Engineer: The target is bacterial small ribosomal subunit protein bS6, and the binder is a nanobody, numbered sequentially along its chain.

Target sequence: MSTRRLYETTYIINAALEDAEIEESIARISEYIVQHGGTIQELNRWGRRRMAYPIKKKYNGYYVHCIFEAPPSSIPVIDRYLILDDSVLRHLTLQLSERLIEYRTQRMAAPTEQPAEVSAEKAPAEQATQE

Starting nanobody: QVKLEESGGGSVQTGGSLRLTCAASGRFSYIIGMGWFRQAPGKEREFVSGIDFFGGDTGYADSVKGRFTISRDNAKNTVDLQMNSLKPEDTAIYYCAAKIVVLRGGKSVLDEYWGQGTQVTVSS

Co-folded model of the target and the binder:
Amino acid sequence: MSTRRLYETTYIINAALEDAEIEESIARISEYIVQHGGTIQELNRWGRRRMAYPIKKKYNGYYVHCIFEAPPSSIPVIDRYLILDDSVLRHLTLQLSERLIEYRTQRMAAPTEQPAEVSAEKAPAEQATQE
Amino acid sequence: QVKLEESGGGSVQTGGSLRLTCAASGRFSYIIGMGWFRQAPGKEREFVSGIDFFGGDTGYADSVKGRFTISRDNAKNTVDLQMNSLKPEDTAIYYCAAKIVVLRGGKSVLDEYWGQGTQVTVSS
Repeated sequence: MSTRRLYETTYIINAALEDAEIEESIARISEYIVQHGGTIQELNRWGRRRMAYPIKKKYNGYYVHCIFEAPPSSIPVIDRYLILDDSVLRHLTLQLSERLIEYRTQRMAAPTEQPAEVSAEKAPAEQATQE
Repeated sequence: QVKLEESGGGSVQTGGSLRLTCAASGRFSYIIGMGWFRQAPGKEREFVSGIDFFGGDTGYADSVKGRFTISRDNAKNTVDLQMNSLKPEDTAIYYCAAKIVVLRGGKSVLDEYWGQGTQVTVSS
């Protein structure tokens, strides 16, 4: 049975990289997800943000959020790729629960914003300016 | 609506201990990280400690290393800050902060939330 489930992964790219390098990392990760059975439904560039806490003396990261549908067997492979990617500081991959999927479906039906193409262009330009 | 609530503050003498707890509640997808900041009267708010929900890595301000320990409980969406060997200079309002993924307008967004603060007073 090739059950497909919804997953979300949030990964943090080294914010010291240039924008072009960050885009290359996003493209590489996205291609890897697709090559291993994933169908990407949402890709959000949340942008450079101050971490709420320093990780290894890094105070800023570039946050990317991806929602994709895939067989569960793809998840360990995709997770390992994210662990090994030198540009990725941290990641978190979670399966969406049926409750969260239902909640998202109801919210997606509400006319609140333009289609996903608009949301994929720019992350909110919030720089955490707290020291 | 997402809320952060601190508890565990109070007064203690130098050398004493306190344990702060921060709990996240409301509708959200998940927490990415939580931490503590503090603000003494007439001073700017400063970072104290934080914990990453991705891998559990922790960070501490130099002034509290070795005395404070941050930990989390995933089942309860809480973090604790165990504060030992307290000094008068630790006196401050302690604020919890978190980065939390929520749904807004049908999209997943990353928002930052702050608690109301809890007073910690260390007398000599």

Where is the site?

Analyst: Mostly on the target's beta sheet, with an adjoining loop and helix. The binder's Y30, F54, V101 and L110 cover the sheet, its F47 meets target Y53 in the loop, and its R27 and L103 reach the helix. Every structure and outcome here is a prediction, with nothing measured.

Engineer: How does F54T + G59D in CDR2 compare with the starting baseline?

Analyst: It ranks worse, and the binder cannot be placed reliably. In the baseline, binder F54 lies against target T10, I12, R90, H91 and L92, while G59 has no consistent partner. Threonine probably cannot cover the patch that the ring does, though the new aspartate may also matter.

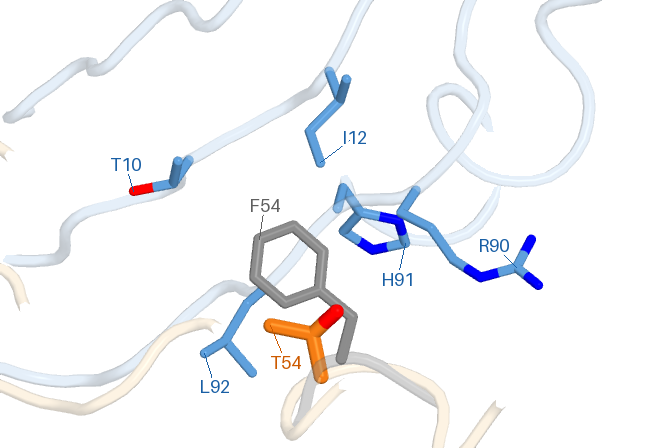
F54T on the earlier pose, with the old side chain gray, the new one orange, and target T10, I12, R90, H91 and L92 blue. Only one of the repeated predictions is pictured each time, with dashes for its possible hydrogen bonds; the text follows the consensus of the predictions, so the two can differ.

Engineer: What about G50W + V101L, in CDR2 and CDR3?

Analyst: That design ranks far worse, with no dependable pose. Binder G50 originally grazes target Y53, and binder V101 rests on target W46. Both edits add bulk, so crowding is plausible at either position.

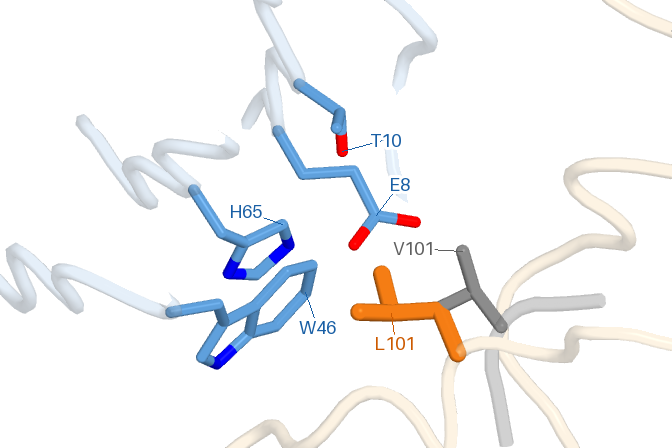
V101L with target E8, T10, W46 and H65.

Engineer: And Y30T + S108K, in CDR1 and CDR3?

Analyst: It also ranks far worse, and its placement is uncertain. In the baseline, binder Y30 contacts target E8, L92 and L94 and hydrogen-bonds to T10, while the backbone of binder S108 bonds to target W46. Threonine lacks tyrosine's reach, and lysine may be awkward where the chains approach so closely.

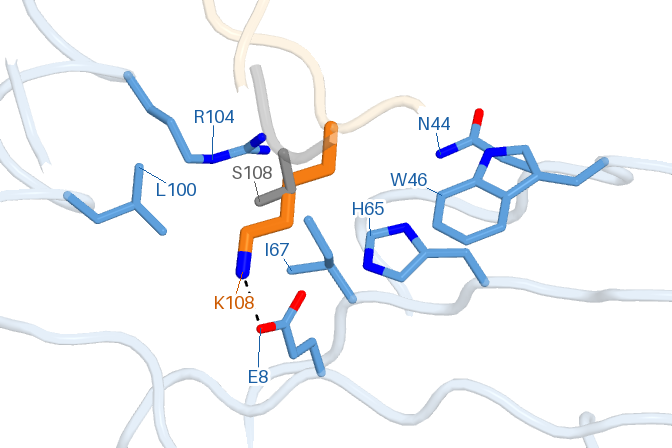
S108K with target E8, N44, W46, H65, I67, L100 and R104.

Engineer: What does G106P + K107S do in CDR3?

Analyst: The ranking is about the same, so the baseline stays. Both positions only skim the target near its E42, before and after, which may explain their tolerance. The pose moves, and hydrogen bonds from binder D52 and K99 to target Y53 and R50 disappear without an evident net cost.

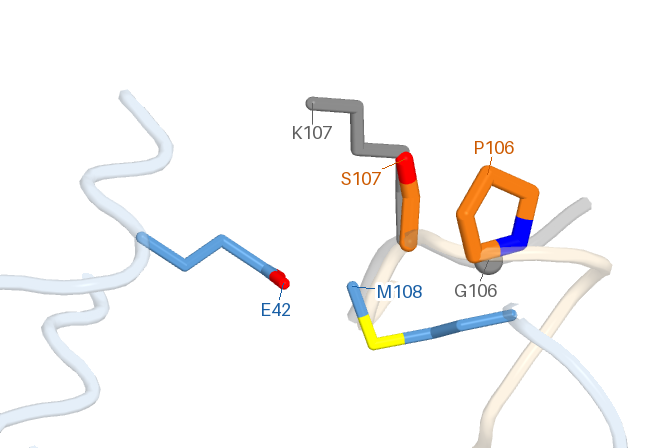
G106P + K107S near target E42 and M108, with the old binder laid onto the new pose.

Engineer: How about G33E + L110R, in CDR1 and CDR3?

Analyst: This pair ranks far worse and yields no trustworthy pose. Binder G33 has no regular contact in the baseline, but L110 nestles among target W46, R49 and Y63, its backbone bonding to R49. Arginine would bring positive charge beside that target arginine, a likely mismatch, although the glutamate could contribute too.

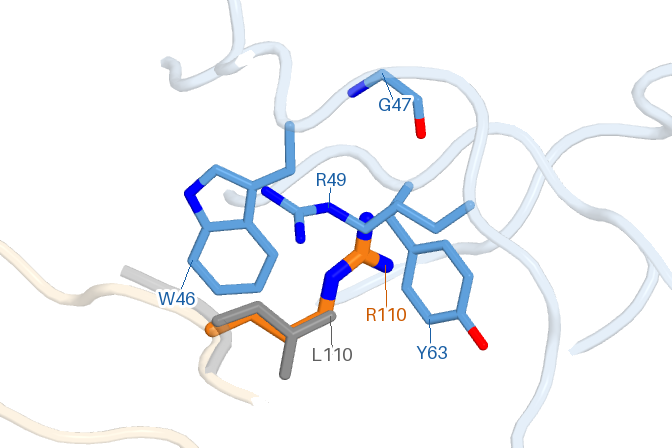
L110R on the earlier pose, with target W46, G47, R49 and Y63.

Engineer: And R27N + I51T, in CDR1 and CDR2?

Analyst: It ranks roughly level, and the baseline is unchanged. Binder N27 keeps arginine's contact with target Y103 and adds a backbone hydrogen bond to it. Binder position 51 loses a faint touch on target Y53, and binder I32 leaves target Y63 as the pose adjusts. These small changes may cancel.

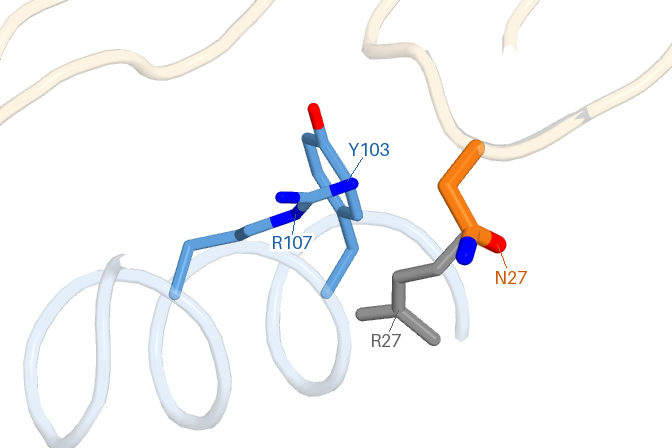
R27N beside target Y103 and R107, with the old binder laid onto the new pose.

Engineer: What happens with K99M + L103I, both in CDR3?

Analyst: The design ranks better and becomes the baseline. Binder M99 trades lysine's hydrogen bond to the target R50 backbone for packing against target Y53. Binder I103 retains leucine's contacts with target Y103 and R104, adds R107 and M108, and makes backbone hydrogen bonds to Y103 and R107.

In the shifted pose, binder G33 and F37 engage target Y53 while binder D52 lets go. Methionine plausibly suits that aromatic ring, but neither edit is tested alone.

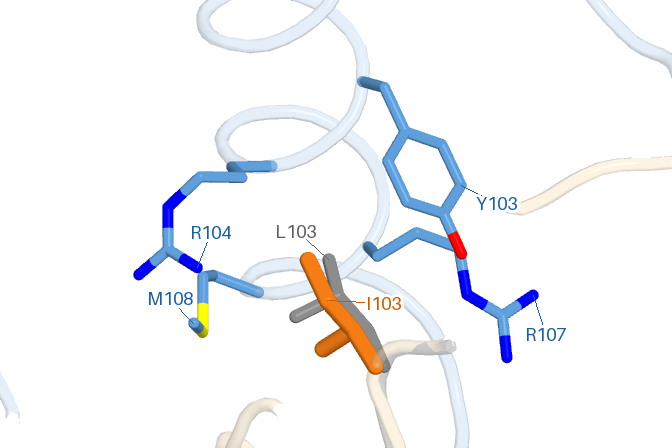
L103I with target Y103, R104, R107 and M108, the old binder laid onto the new pose.

Engineer: From there, what about Y30R + A98S, in CDR1 and CDR3?

Analyst: It ranks far better, and both edits join the baseline. Binder Y30, by now touching target E8 and hydrogen-bonding to H65, gives way to an arginine that forms a salt bridge with target E8 and leans on L100. A long side chain with a positive tip seems well matched to an acid beside a nonpolar patch. Binder position 98 only brushes target Y53 either way.

The pose also changes: binder F28 settles against target R99, L100 and Y103, while binder R27 releases that helix. The contacts point toward R30, without excluding a role for S98.

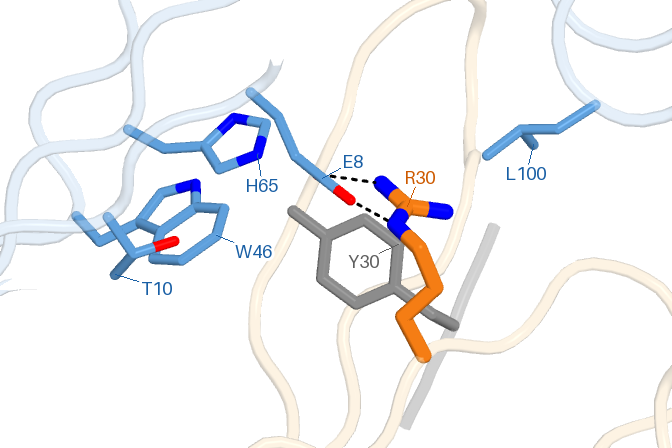
Y30R with target E8, T10, W46, H65 and L100.

Engineer: How does G50L + F53D in CDR2 fare?

Analyst: Worse than the new baseline. Binder G50 hardly reaches target I55, whereas leucine contacts target M51, Y53 and Y59. Binder position 53 remains marginal to target L92. However, the binder shifts, and its F28 leaves target R99, L100 and Y103 for R107. Filling space locally may cost a better fit elsewhere.

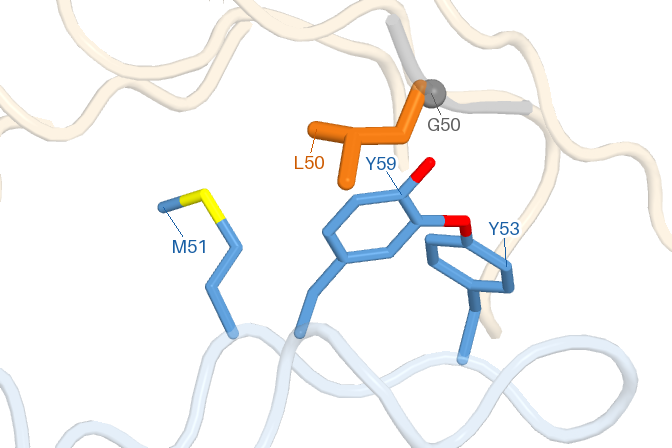
G50L with target M51, Y53 and Y59, the old binder laid onto the new pose.

Engineer: And F28M + S98T, in CDR1 and CDR3?

Analyst: That ranks worse. Binder M28 only grazes target R99, L100 and Y103, where phenylalanine sits snugly, and binder T98 loses serine's light touch on target Y53. A salt bridge appears between binder D57 and target R90, but apparently does not compensate. The helix may prefer a flat ring to a flexible chain.

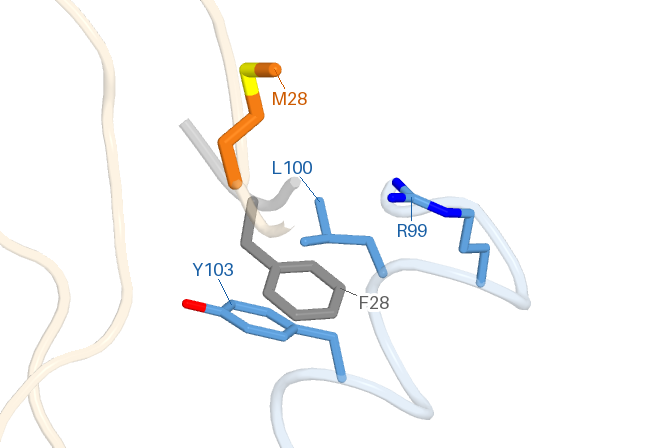
F28M with target R99, L100 and Y103.

Engineer: What about G50R + L110E, in CDR2 and CDR3?

Analyst: The design ranks far worse, and no reliable pose emerges. Glutamate replaces the binder leucine lying against target W46 and Y63, while a long arginine replaces the glycine near target I55. Both charges at binder position 110 now accompany large drops, suggesting a need for nonpolar character, though each comes with another edit.

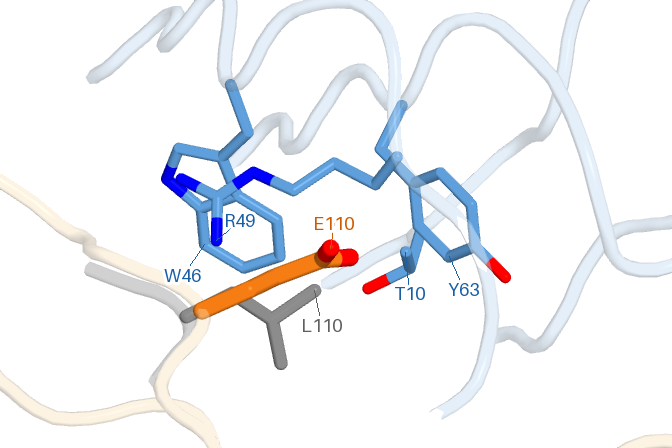
L110E on the earlier pose, with target T10, W46, R49 and Y63.

Engineer: What comes of G106S + S108G in CDR3?

Analyst: A worse ranking. Binder position 106 stays peripheral. Binder G108 preserves the backbone hydrogen bonds to target E42, N44 and W46 but loses serine's side-chain bond to E42. Binder F28 also loses its helix contacts, so the cost could be local, distant or both.

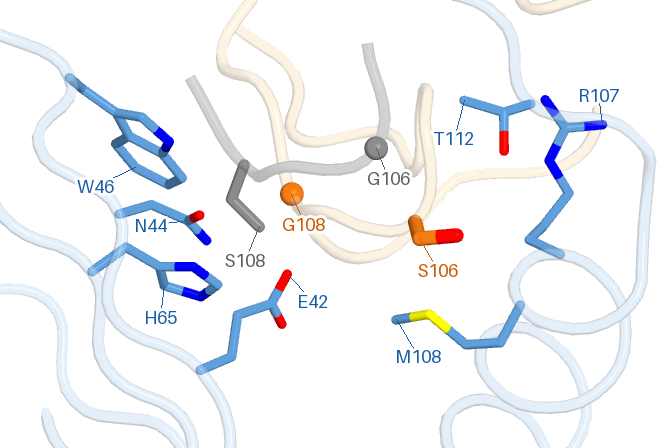
G106S + S108G with target E42, N44, W46, H65, R107, M108 and T112.

Engineer: How about R30H + I103L, in CDR1 and CDR3?

Analyst: This one ranks worse. Binder H30 hydrogen-bonds to target E8 and touches L94, but lacks arginine's salt bridge and its contact with target L100. The pose shifts, dislodging binder F28. Leucine at binder position 103 meets the same helix residues as isoleucine, making histidine the likelier cause.

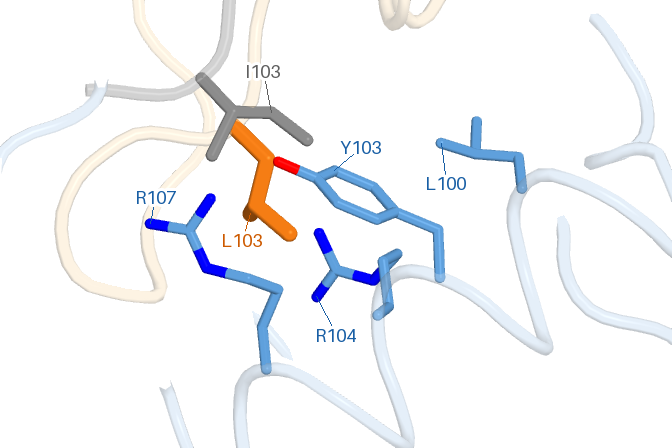
I103L with target L100, Y103, R104 and R107.

Engineer: And G59M + L110A, in CDR2 and CDR3?

Analyst: It ranks worse than the baseline. Binder M59 reaches target K56, where glycine only skirts I55. Binder A110 keeps the contact with target W46 and the backbone bond to R49, but loses Y63. Alanine is probably too short to span both rings, and binder F28 again leaves its patch as the pose moves.

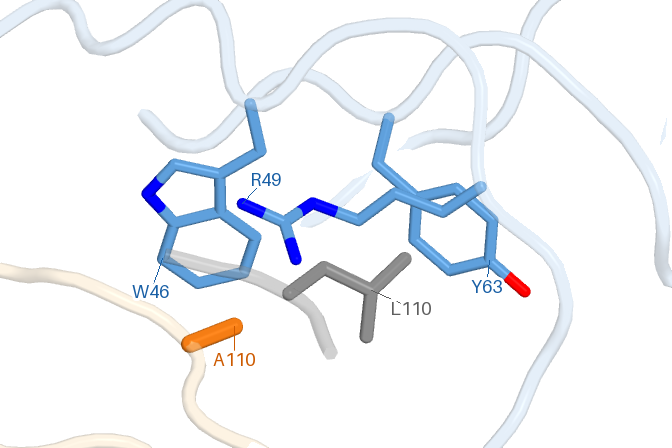
L110A with target W46, R49 and Y63.

Engineer: What does R30H + M34W do in CDR1?

Analyst: The pair ranks worse. Histidine again replaces the salt bridge to target E8 with a hydrogen bond, and binder F28 loses its packing. Binder W34 also lacks the backbone bond that M34 makes to target Y53. Both histidine designs support a preference for arginine, though neither isolates it.

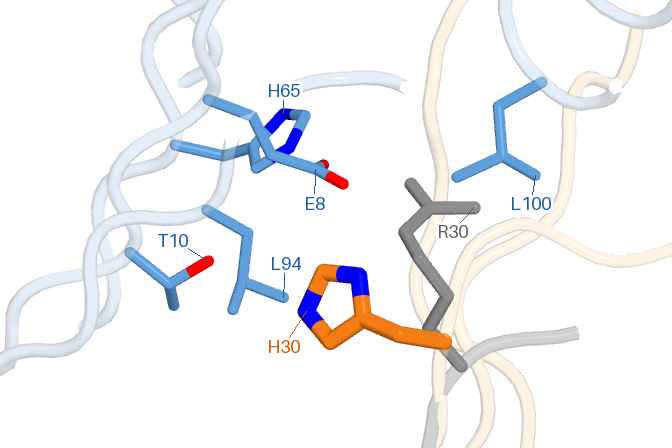
R30H with target E8, T10, H65, L94 and L100.

Engineer: Which design is best overall?

Analyst: The one carrying Y30R + A98S + K99M + L103I. It ranks far better than the start, with moderate confidence in its predicted interface.

Final sequence: QVKLEESGGGSVQTGGSLRLTCAASGRFSRIIGMGWFRQAPGKEREFVSGIDFFGGDTGYADSVKGRFTISRDNAKNTVDLQMNSLKPEDTAIYYCASMIVVIRGGKSVLDEYWGQGTQVTVSS

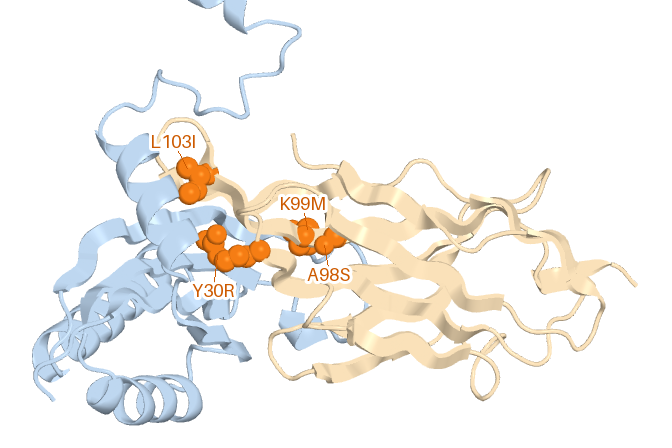
The final complex, with the target pale blue, the binder pale orange, and side chains that differ from the start as orange spheres.

Engineer: So what does this target want from a binder?

Analyst: The predictions favor nonpolar cover for the sheet: an aromatic ring at binder position 54 over target T10, I12 and L92, a compact valine at 101 on target W46, and leucine at 110 spanning target W46 and Y63. Binder F37, F47 and M99 surround target Y53. Along the target helix, they favor the binder's aromatic F28 and branched I103. The preferred polar partners are binder R30 for target E8 and binder S108 for target E42.

Since the edits come in pairs, the cautions are inferences: avoid charge or a very short side chain at binder position 110, bulk at 50, and loss of the ring at 54. Watch distant effects too, because designs that loosen binder F28 from its helix patch rank worse even when they gain contacts elsewhere.